# Mutations in a minibinder against Arabidopsis PLR1

## Starting design

The starting design is a 93-residue minibinder against the chloroplastic pyridoxal reductase PLR1 of Arabidopsis thaliana.

Target sequence: CSNNTSNITTFKPLKLPLFWPWQKVKMGPLSVSPMGFGTWAWGNQLLWGYQTSMDDQLQQAFELALENGINLFDTADSYGTGRLNGQSERLLGKFIKESQGLKGKQNEVVVATKFAAYPWRLTSGQFVNACRASLDRLQIDQLGIGQLHWSTASYAPLQELVLWDGLVQMYEKGLVRAVGVSNYGPQQLVKIHDYLKTRGVPLCSAQVQFSLLSMGKEQLEIKSICDELGIRLISYSPLGLGMLTGKYSSSKLPTGPRSLLFRQILPGLEPLLLALSEIAKKRGKTMPQVAINWCICKGTVPIPGIKSVRHVEDNLGALGWKLTNDEQLQLEYAAKESPKSMIQNIFQTR

Starting binder sequence: MKIRVEIRVESDDPEVLRYIALLIKYLVEEISKKYGVKVEVEIEERDGELRIRVEIEGDNPEALEKALEELLFRIMYLALELGAEVEIRIERE

Computed backbone of the complex, before any changes:
């Protein structure tokens, strides 16, 4: 140790997990950046305003993320509306293939996609074929993570066992490096973990809505189970669809369909928004950066969306620093005092 | 007091539309119980489109508005997650 212990002031060493992009975290057999990016906006015209004229800017945003050490990108076979169905996967595959920084190293990107649990996917072979279709759209030979997009336990429990077997087959056939689930509640998460473990397939990730607006008792129970079982929680909607940005208020709503949700939730959210603003100001950060950093502090890997180069630049500022324990408690207290929280996904189980 | 809503959902895959229709009926039951309001739904499928007419009725205006907003948002979110397109029109009486 080079520090003096006598009357000389010692420097407090920097702790290694300050969430720099090169300080990868474990996700089963994978090493991923402490933050990833989601691609739901890619092909989503109504909610996110996607137009094909934006593709060049999205490609630049993807390259910026890569240049800054991000290696986790999350998509789904259902992303893209109407004629753009599957567009999110197609764009991600295009950007990976065309990236000069990835030349000869495309497998260093961890692509996570999700396979919809449609009721007509009734055999494990059909589920495996959904994975092959995703690989075709992505133009890659292997996914980093193949995820079941939601559980069918509440309405088709026998189908769910077939889909779980499909995940096993995807892994055994080498189509995915690891498997995960999305929108699984505490009970179903334990069940699939045990099912996969007895078959030698590690469940590497669980993806749920988790944020300062979605940290209720059930979401915290999911997080606790993930910690106990060695499953990495991926946080989607870490900014509450934009409610945690400070851009909106009860008197300044977004245009379009998000206003339906924001009108209900923003009244009464002011204590949380104030706490975010105060901490952001104190740390020289933005409110989105604080909200995302909080998710990382909880041991999750958040996946904010890629919509523009500017948004990626701002979100990257969530890395390289850490909220103090007192700041985390301040945010959590303010969040618990809010009268409303995010509406959970219809598919999230118990 | 009554609120009527018309929702149009479009998809190139008719099985997606039928699945969305089934899930909407389930969602309507949940919303009705949660807010203590009466919710009736009529769903018509035509040429790649669902036309969903929802009638919400109740005595508490605040509960009625909250039920409507949650129902519309959850339908929109569900449809978008499944790759469908959505259009919402609200008519009041």
């Amino acid at each position: 140790c080079s520090n003096n212990t006598s009357n000389i002031t010692t420097f407090k060493p920097l702790k290694l997990p300050l969430f720099w992009p090169w300080q990868k975290v474990k996700m089963g057999p994978l090493s991923v950046s402490p933050m990833g990016f989601g691609t739901w906006a890619w092909g989503n015209q109504l909610l996110w305003g996607y137009q094909t004229s934006m593709d060049d800017q999205l490609q630049q945003a993807f390259e910026l993320a890569l240049e800054n050490g991000i290696n986790l990108f999350d998509t789904a076979d259902s992303y893209g509306t109407g004629r753009l169905n599957g567009q999110s996967e197609r764009l991600l595959g295009k950007f990976i293939k065309e990236s000069q920084g990835l030349k000869g190293k495309q497998n260093e990107v961890v692509v996570a996609t999700k396979f919809a649990a449609y009721p007509w996917r009734l055999t494990s072979g059909q589920f495996v074929n959904a994975c092959r279709a995703s690989l075709d759209r992505l133009q890659i030979d292997q996914l980093g993570i193949g995820q079941l997009h939601w559980s069918t336990a509440s309405y088709a429990p026998l189908q769910e066992l077939v889909l779980w077997d499909g995940l096993v087959q995807m892994y055994e056939k080498g189509l995915v490096r690891a498997v995960g689930v999305s929108n699984y509640g505490p009970q179903q998460l334990v069940k699939i973990h045990d099912y996969l473990k007895t078959r030698g397939v590690p469940l590497c990730s669980a993806q749920v809505q988790f944020s300062l607006l979605s940290m209720g008792k059930e979401q915290l129970e999911i997080k606790s189970i993930c910690d106990e079982l060695g499953i990495r929680l991926i946080s989607y909607s870490p900014l509450g669809l934009g409610m945690l940005t400070g851009k909106y208020s009860s008197s300044k709503l977004p245009t379009g369909p998000r206003s339906l949700l924001f009108r209900q939730i923003l009244p009464g959210l002011e204590p949380l928004l104030l706490a975010l603003s105060e901490i952001a100001k104190k740390r020289g950060k933005t409110m989105p950066q604080v909200a995302i950093n909080w998710c990382i502090c909880k041991g999750t890997v958040p996946i904010p969306g890629i919509k523009s180069v500017r948004h990626v630049e701002d979100n990257l500022g969530a890395l390289g620093w850490k909220l103090t324990n007192d700041e985390q408690l301040q945010l959590e207290y303010a969040a618990k005092e809010s009268p409303k929280s995010m509406i959970q996904n219809i598919f999230q189980t118990r | 007091m009554k609120i009527r809503v018309e929702i149009r959902v479009e998809s190139d895959d008719p099985e997606v539309l039928r699945y969305i229709a089934l899930l909407i009926k389930y969602l309507v039951e949940e919303i009705s119980k949660k807010y203590g309001v009466k919710v009736e739904v009529e769903i018509e499928e035509r040429d790649g489109e669902l036309r969903i007419r929802v009638e919400i009725e109740g005595d508490n205006p605040e509960a009625l508005e909250k039920a409507l907003e949650e129902l519309l948002f959850r339908i929109m979110y569900l449809a978008l997650e499944l790759g469908a397109e959505v259009e919402i029109r609200i008519e009041r009486e």

Two binder helices form most of the interface. On helix 1, E15 and V16 rest against target W120, and Y19 lies among target Y118, P119 and W150. Helix 2 sets F73 against target L241 and L261 and Y77 against target W40, while its E81 hydrogen-bonds to target H149 and N345. On strand 4, binder E85 meets target T81 and G82.

All structures and binding outcomes here are computational predictions, and none has been measured. Each trial mutates the best design so far, the incumbent.

## Trial 1: Y26W/Y77W

Y26W/Y77W scores about level with the starting design, which remains the incumbent. On helix 1, W26 reaches target I346, where the tyrosine had no stable contact. Binder W77 leaves target W40 for Q209, Y236 and N345 and hydrogen-bonds to the I343 backbone. Binder L80 loses target L46, so gains and losses may cancel.

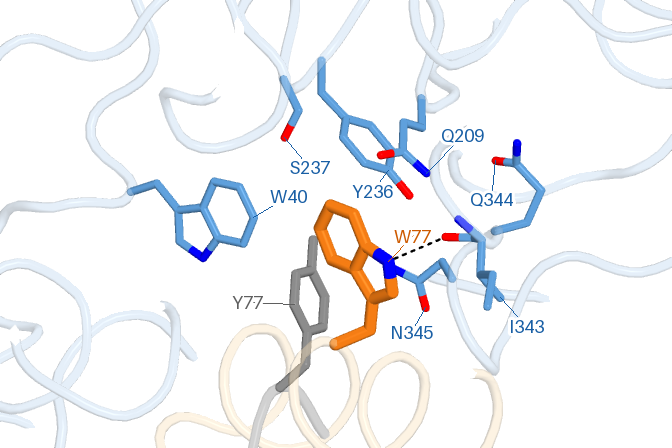
Y77W, with the old side chain gray and the new one orange, is shown among target residues in blue, including W40, Q209, Y236 and N345. Only one of the repeated predictions is pictured each time, with dashes for its possible hydrogen bonds; a bond that most other predictions lack is treated as absent in the text.

## Trial 2: Y26W/L78M

Y26W/L78M is neither superior nor inferior by the score and is not kept. Binder W26 again meets target I346, while position 78 on helix 2 shifts from target F347 to I346, apparently an even exchange of hydrophobic partners.

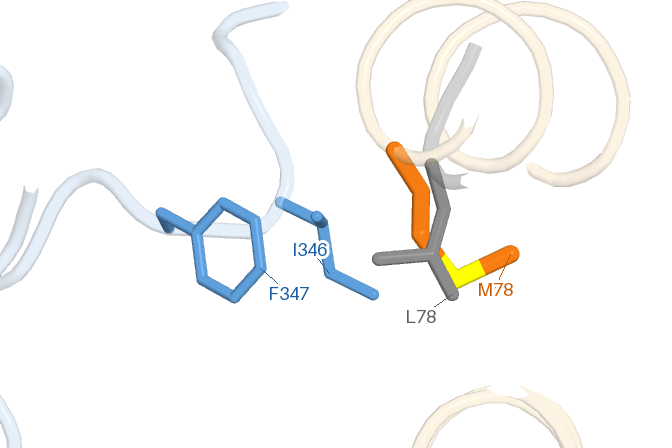
L78M is shown beside target I346 and F347.

## Trial 3: S11T

S11T leaves the score essentially unchanged, and the incumbent stands. The serine, in a binder loop, has no lasting target contact, and the slightly larger threonine only grazes target G82.

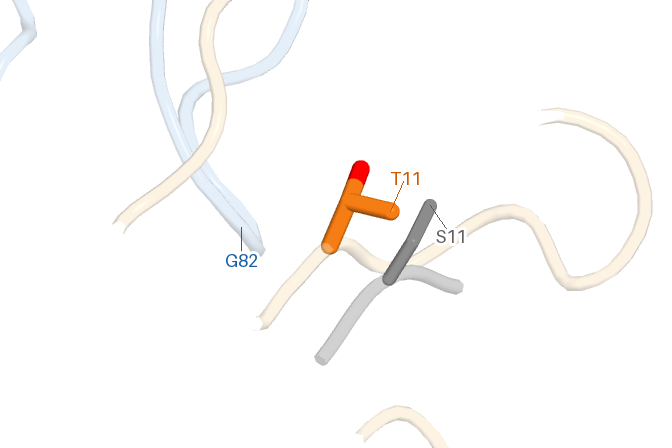
S11T is shown with target G82.

## Trial 4: R74K

R74K is superior by the score and becomes the incumbent. On helix 2, lysine keeps the arginine's packing against target I343 and adds I346, plausibly through its aliphatic stem. Elsewhere, binder D12 gains target G82 and R83, and binder E65 replaces K66 at target Q264. Those shifts also accompany the neutral S11T, so they are unlikely to explain the gain alone.

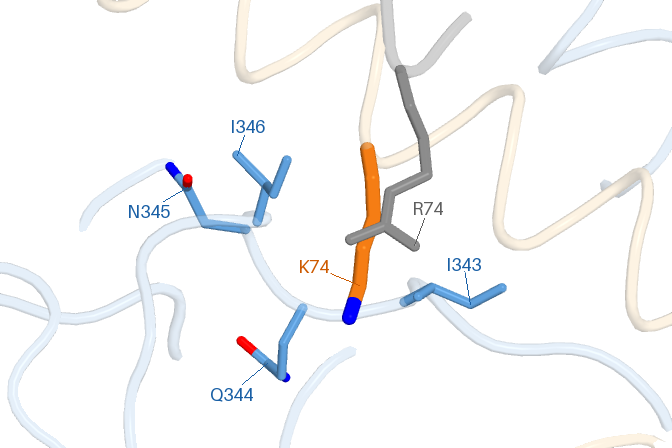
R74K is shown along target I343, Q344, N345 and I346.

## Trial 5: Y26W/K74R/Y77F

By the score, Y26W/K74R/Y77F is inferior, and it is discarded. In the incumbent, binder Y77 hydrogen-bonds to target Q209 and S237. Phenylalanine lacks the hydroxyl for these bonds and also loses target W40 and Y236. Binder W26 and R74 both touch target I346, and the arginine bonds to the target backbone at Q344 and N345. The missing hydroxyl is a plausible cause, although the trial also undoes the favorable R74K.

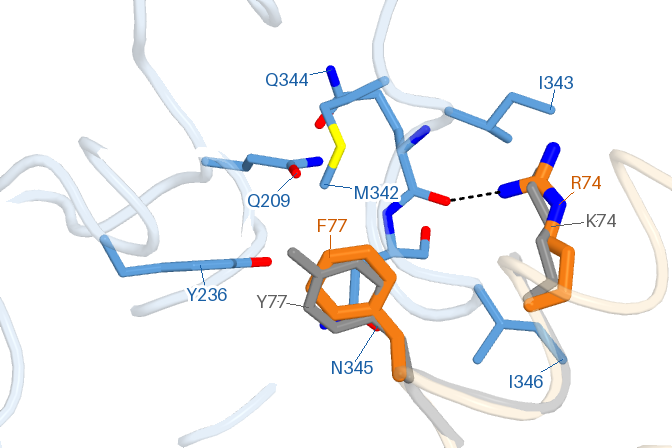
Y77F and K74R are shown with target Q209, Y236 and M342 through I346.

## Trial 6: Y19F/E70M/K74R

Y19F/E70M/K74R proves slightly superior, and all three mutations carry forward. Binder F19 gives up hydrogen bonds to target W150 and Y155 but stays against Y118, P119 and Y155 and adds F347, a largely aromatic setting that should suit a nonpolar ring. On helix 2, M70 only brushes target I343, where glutamate packed. Binder R74 loses target I343, keeps I346 and bonds to the Q344 backbone. No single mutation can be credited.

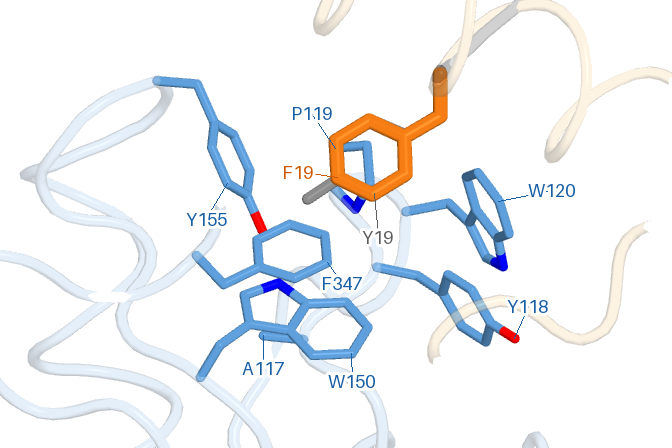
Y19F is shown among target Y118, P119, W150, Y155 and F347.

## Trial 7: E15W/R74V/E85Y

The score rates E15W/R74V/E85Y inferior, so the incumbent stays. Binder W15 lies against target W120, as glutamate did. Binder V74 retains target I346, but its side chain cannot bond to Q344. Binder Y85 keeps packing against target L46 while losing hydrogen bonds to Q45, T81 and the L46 backbone. These polar losses may account for the decline.

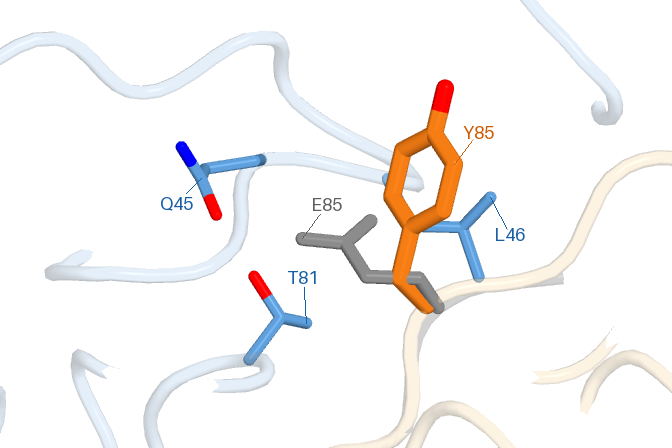
E85Y is shown with target Q45, L46 and T81.

## Trial 8: F19Y/Y26W/M70A

F19Y/Y26W/M70A is inferior by the score and is dropped. Binder Y19 recovers its hydrogen bonds to target W150 and Y155 but loses F347. Binder position 26 moves from target Y155 to I346, and A70, like the methionine, scarcely reaches target I343. The restored bonds seem not to offset the altered packing, although the effects are not separated.

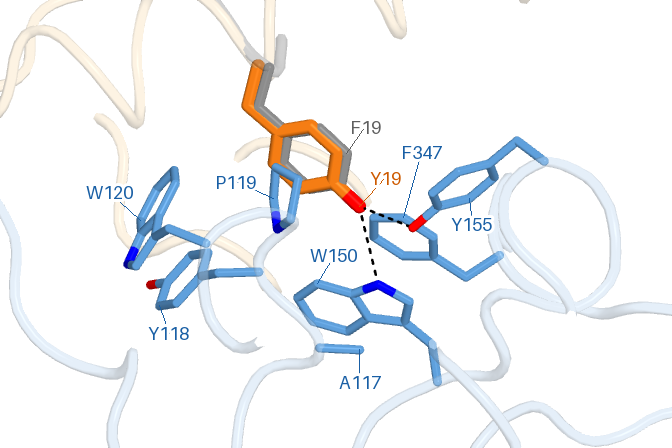
F19Y is shown with target Y118, P119, W150, Y155 and F347.

## Trial 9: E15R

With E15R the score is about the same, and the incumbent is retained. Both side chains pack against target W120, suggesting that this contact tolerates either charge.

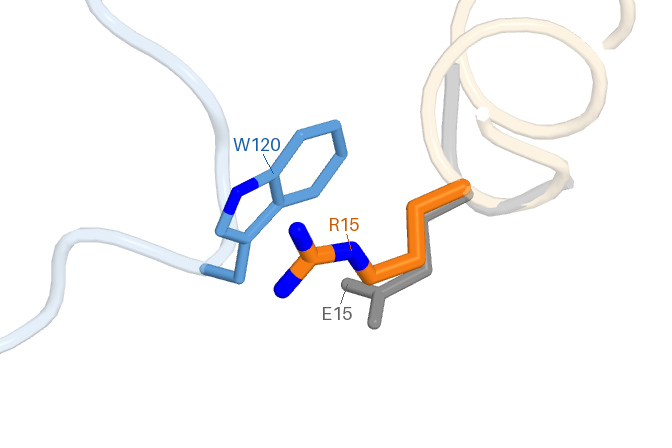
E15R is shown beside target W120.

## Trial 10: E85D

E85D scores on a par with the incumbent and is not adopted. The shorter carboxylate keeps the hydrogen bonds to target T81 and the L46 backbone but loses the one to Q45, which therefore seems dispensable. Neighboring binder V86 moves from target P257 to L47.

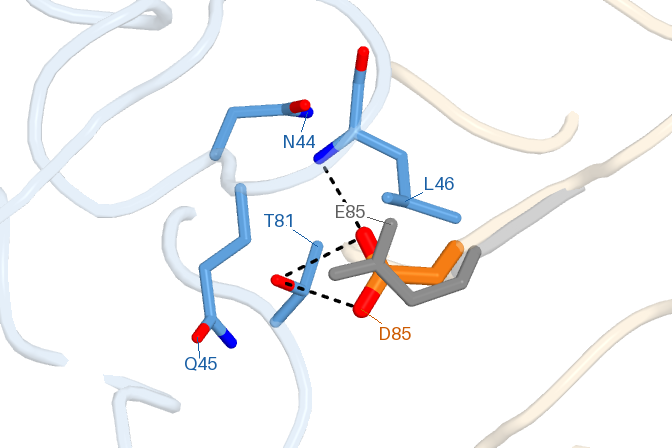
E85D is shown with target N44, Q45, L46 and T81.

## Trial 11: E15R/L80I

E15R/L80I makes no appreciable difference to the score and is set aside. Binder R15 stays on target W120. On helix 2, L80 touches target W40, L47 and W48, whereas the β-branched isoleucine reaches only L47. The contacts do not explain why this thinner packing is tolerated.

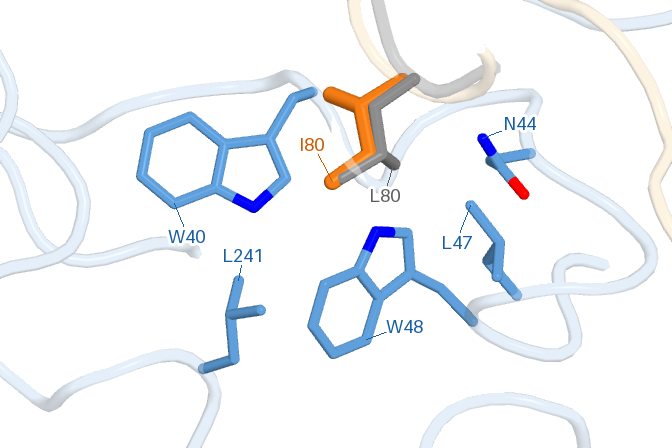
L80I is shown near target W40, L47 and W48.

## Trial 12: E15R/E85D

Together, E15R/E85D is slightly superior by the score and becomes the incumbent. Binder R15 keeps target W120, and binder D85 holds target L46 and T81 without the bond to Q45. Binder F19 gains target W150, as it does with E85D alone. Each mutation is neutral by itself, so small effects may add up, but the contacts reveal no cooperation.

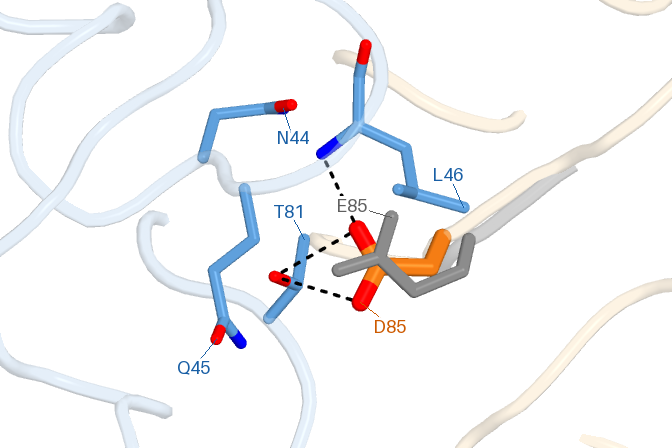
E85D is shown beside target N44, Q45, L46 and T81.

## Trial 13: Y77W/D85Y/E87W

Y77W/D85Y/E87W comes out inferior and is not carried forward. Binder W77 keeps target W40 and N345 but forfeits the hydrogen bonds to Q209 and S237. On strand 4, Y85 packs without the aspartate's bonds to target L46 and T81, and binder W87 loses the glutamate's contact with target L46. The bulky rings probably substitute poorly for these interactions.

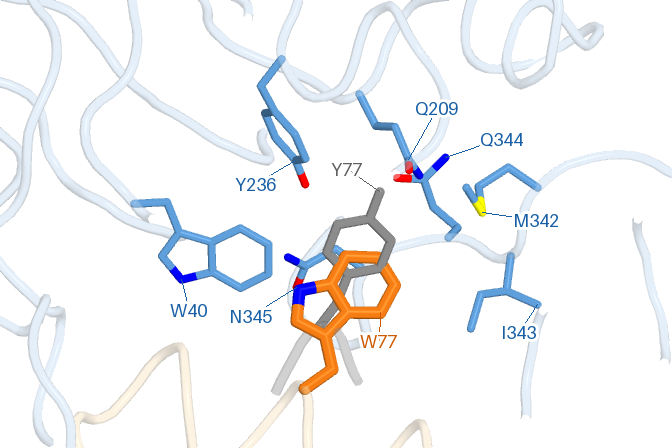
Y77W is shown with target W40, Q209, Y236 and M342 through N345.

## Trial 14: D85L/E87M

D85L/E87M is inferior by the score, leaving the incumbent in place. Binder L85 touches target T81 and G82 but cannot reproduce the carboxylate's hydrogen bonds, and binder M87 makes no persistent contact. These target loops appear to prefer acidic partners, although either mutation could be responsible.

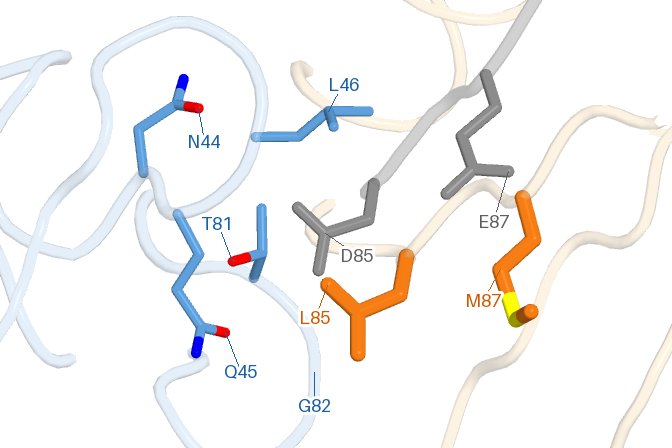
D85L and E87M are shown with target Q45, L46, T81 and G82.

## Final design

The best design, from trial 12, carries E15R/Y19F/E70M/E85D, with position 74 back at arginine. It is far superior to the start by the score, and its interface is predicted with confidence.

Final binder sequence: MKIRVEIRVESDDPRVLRFIALLIKYLVEEISKKYGVKVEVEIEERDGELRIRVEIEGDNPEALEKALEMLLFRIMYLALELGADVEIRIERE

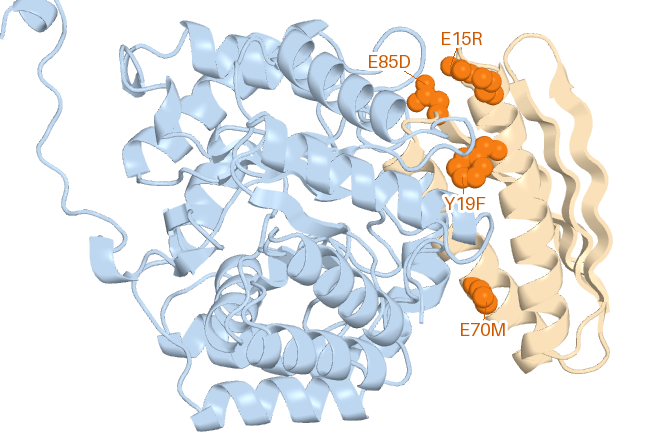
The final complex shows the target in pale blue and the binder in pale orange, with the E15R/Y19F/E70M/E85D side chains as orange spheres.

## What the predictions favor

The predictions favor hydrophobic helical faces with well-placed polar groups. On helix 1, the preferred design sets F19 among target P119, W150, Y155 and F347. On helix 2, it uses tyrosine at 77, which both packs and bonds to target Q209 and S237. Binder L72, F73 and M76 cover the target helix around L261, and binder E81 bonds to target H149, N183 and N345, although none of these four is varied.

Binder position 74 appears to suit a long basic side chain near target I346, and position 85 a carboxylate bonding to target T81 and the L46 backbone. Aspartate there has a slight edge when paired with binder R15.

The predictions argue against replacing binder Y77 with another aromatic, putting valine at 74, or placing bulky or nonpolar residues at 85 and 87, although all of this evidence comes from combined mutations. Added contact alone seems insufficient, since binder W26 repeatedly reaches target I346 yet appears in no superior design.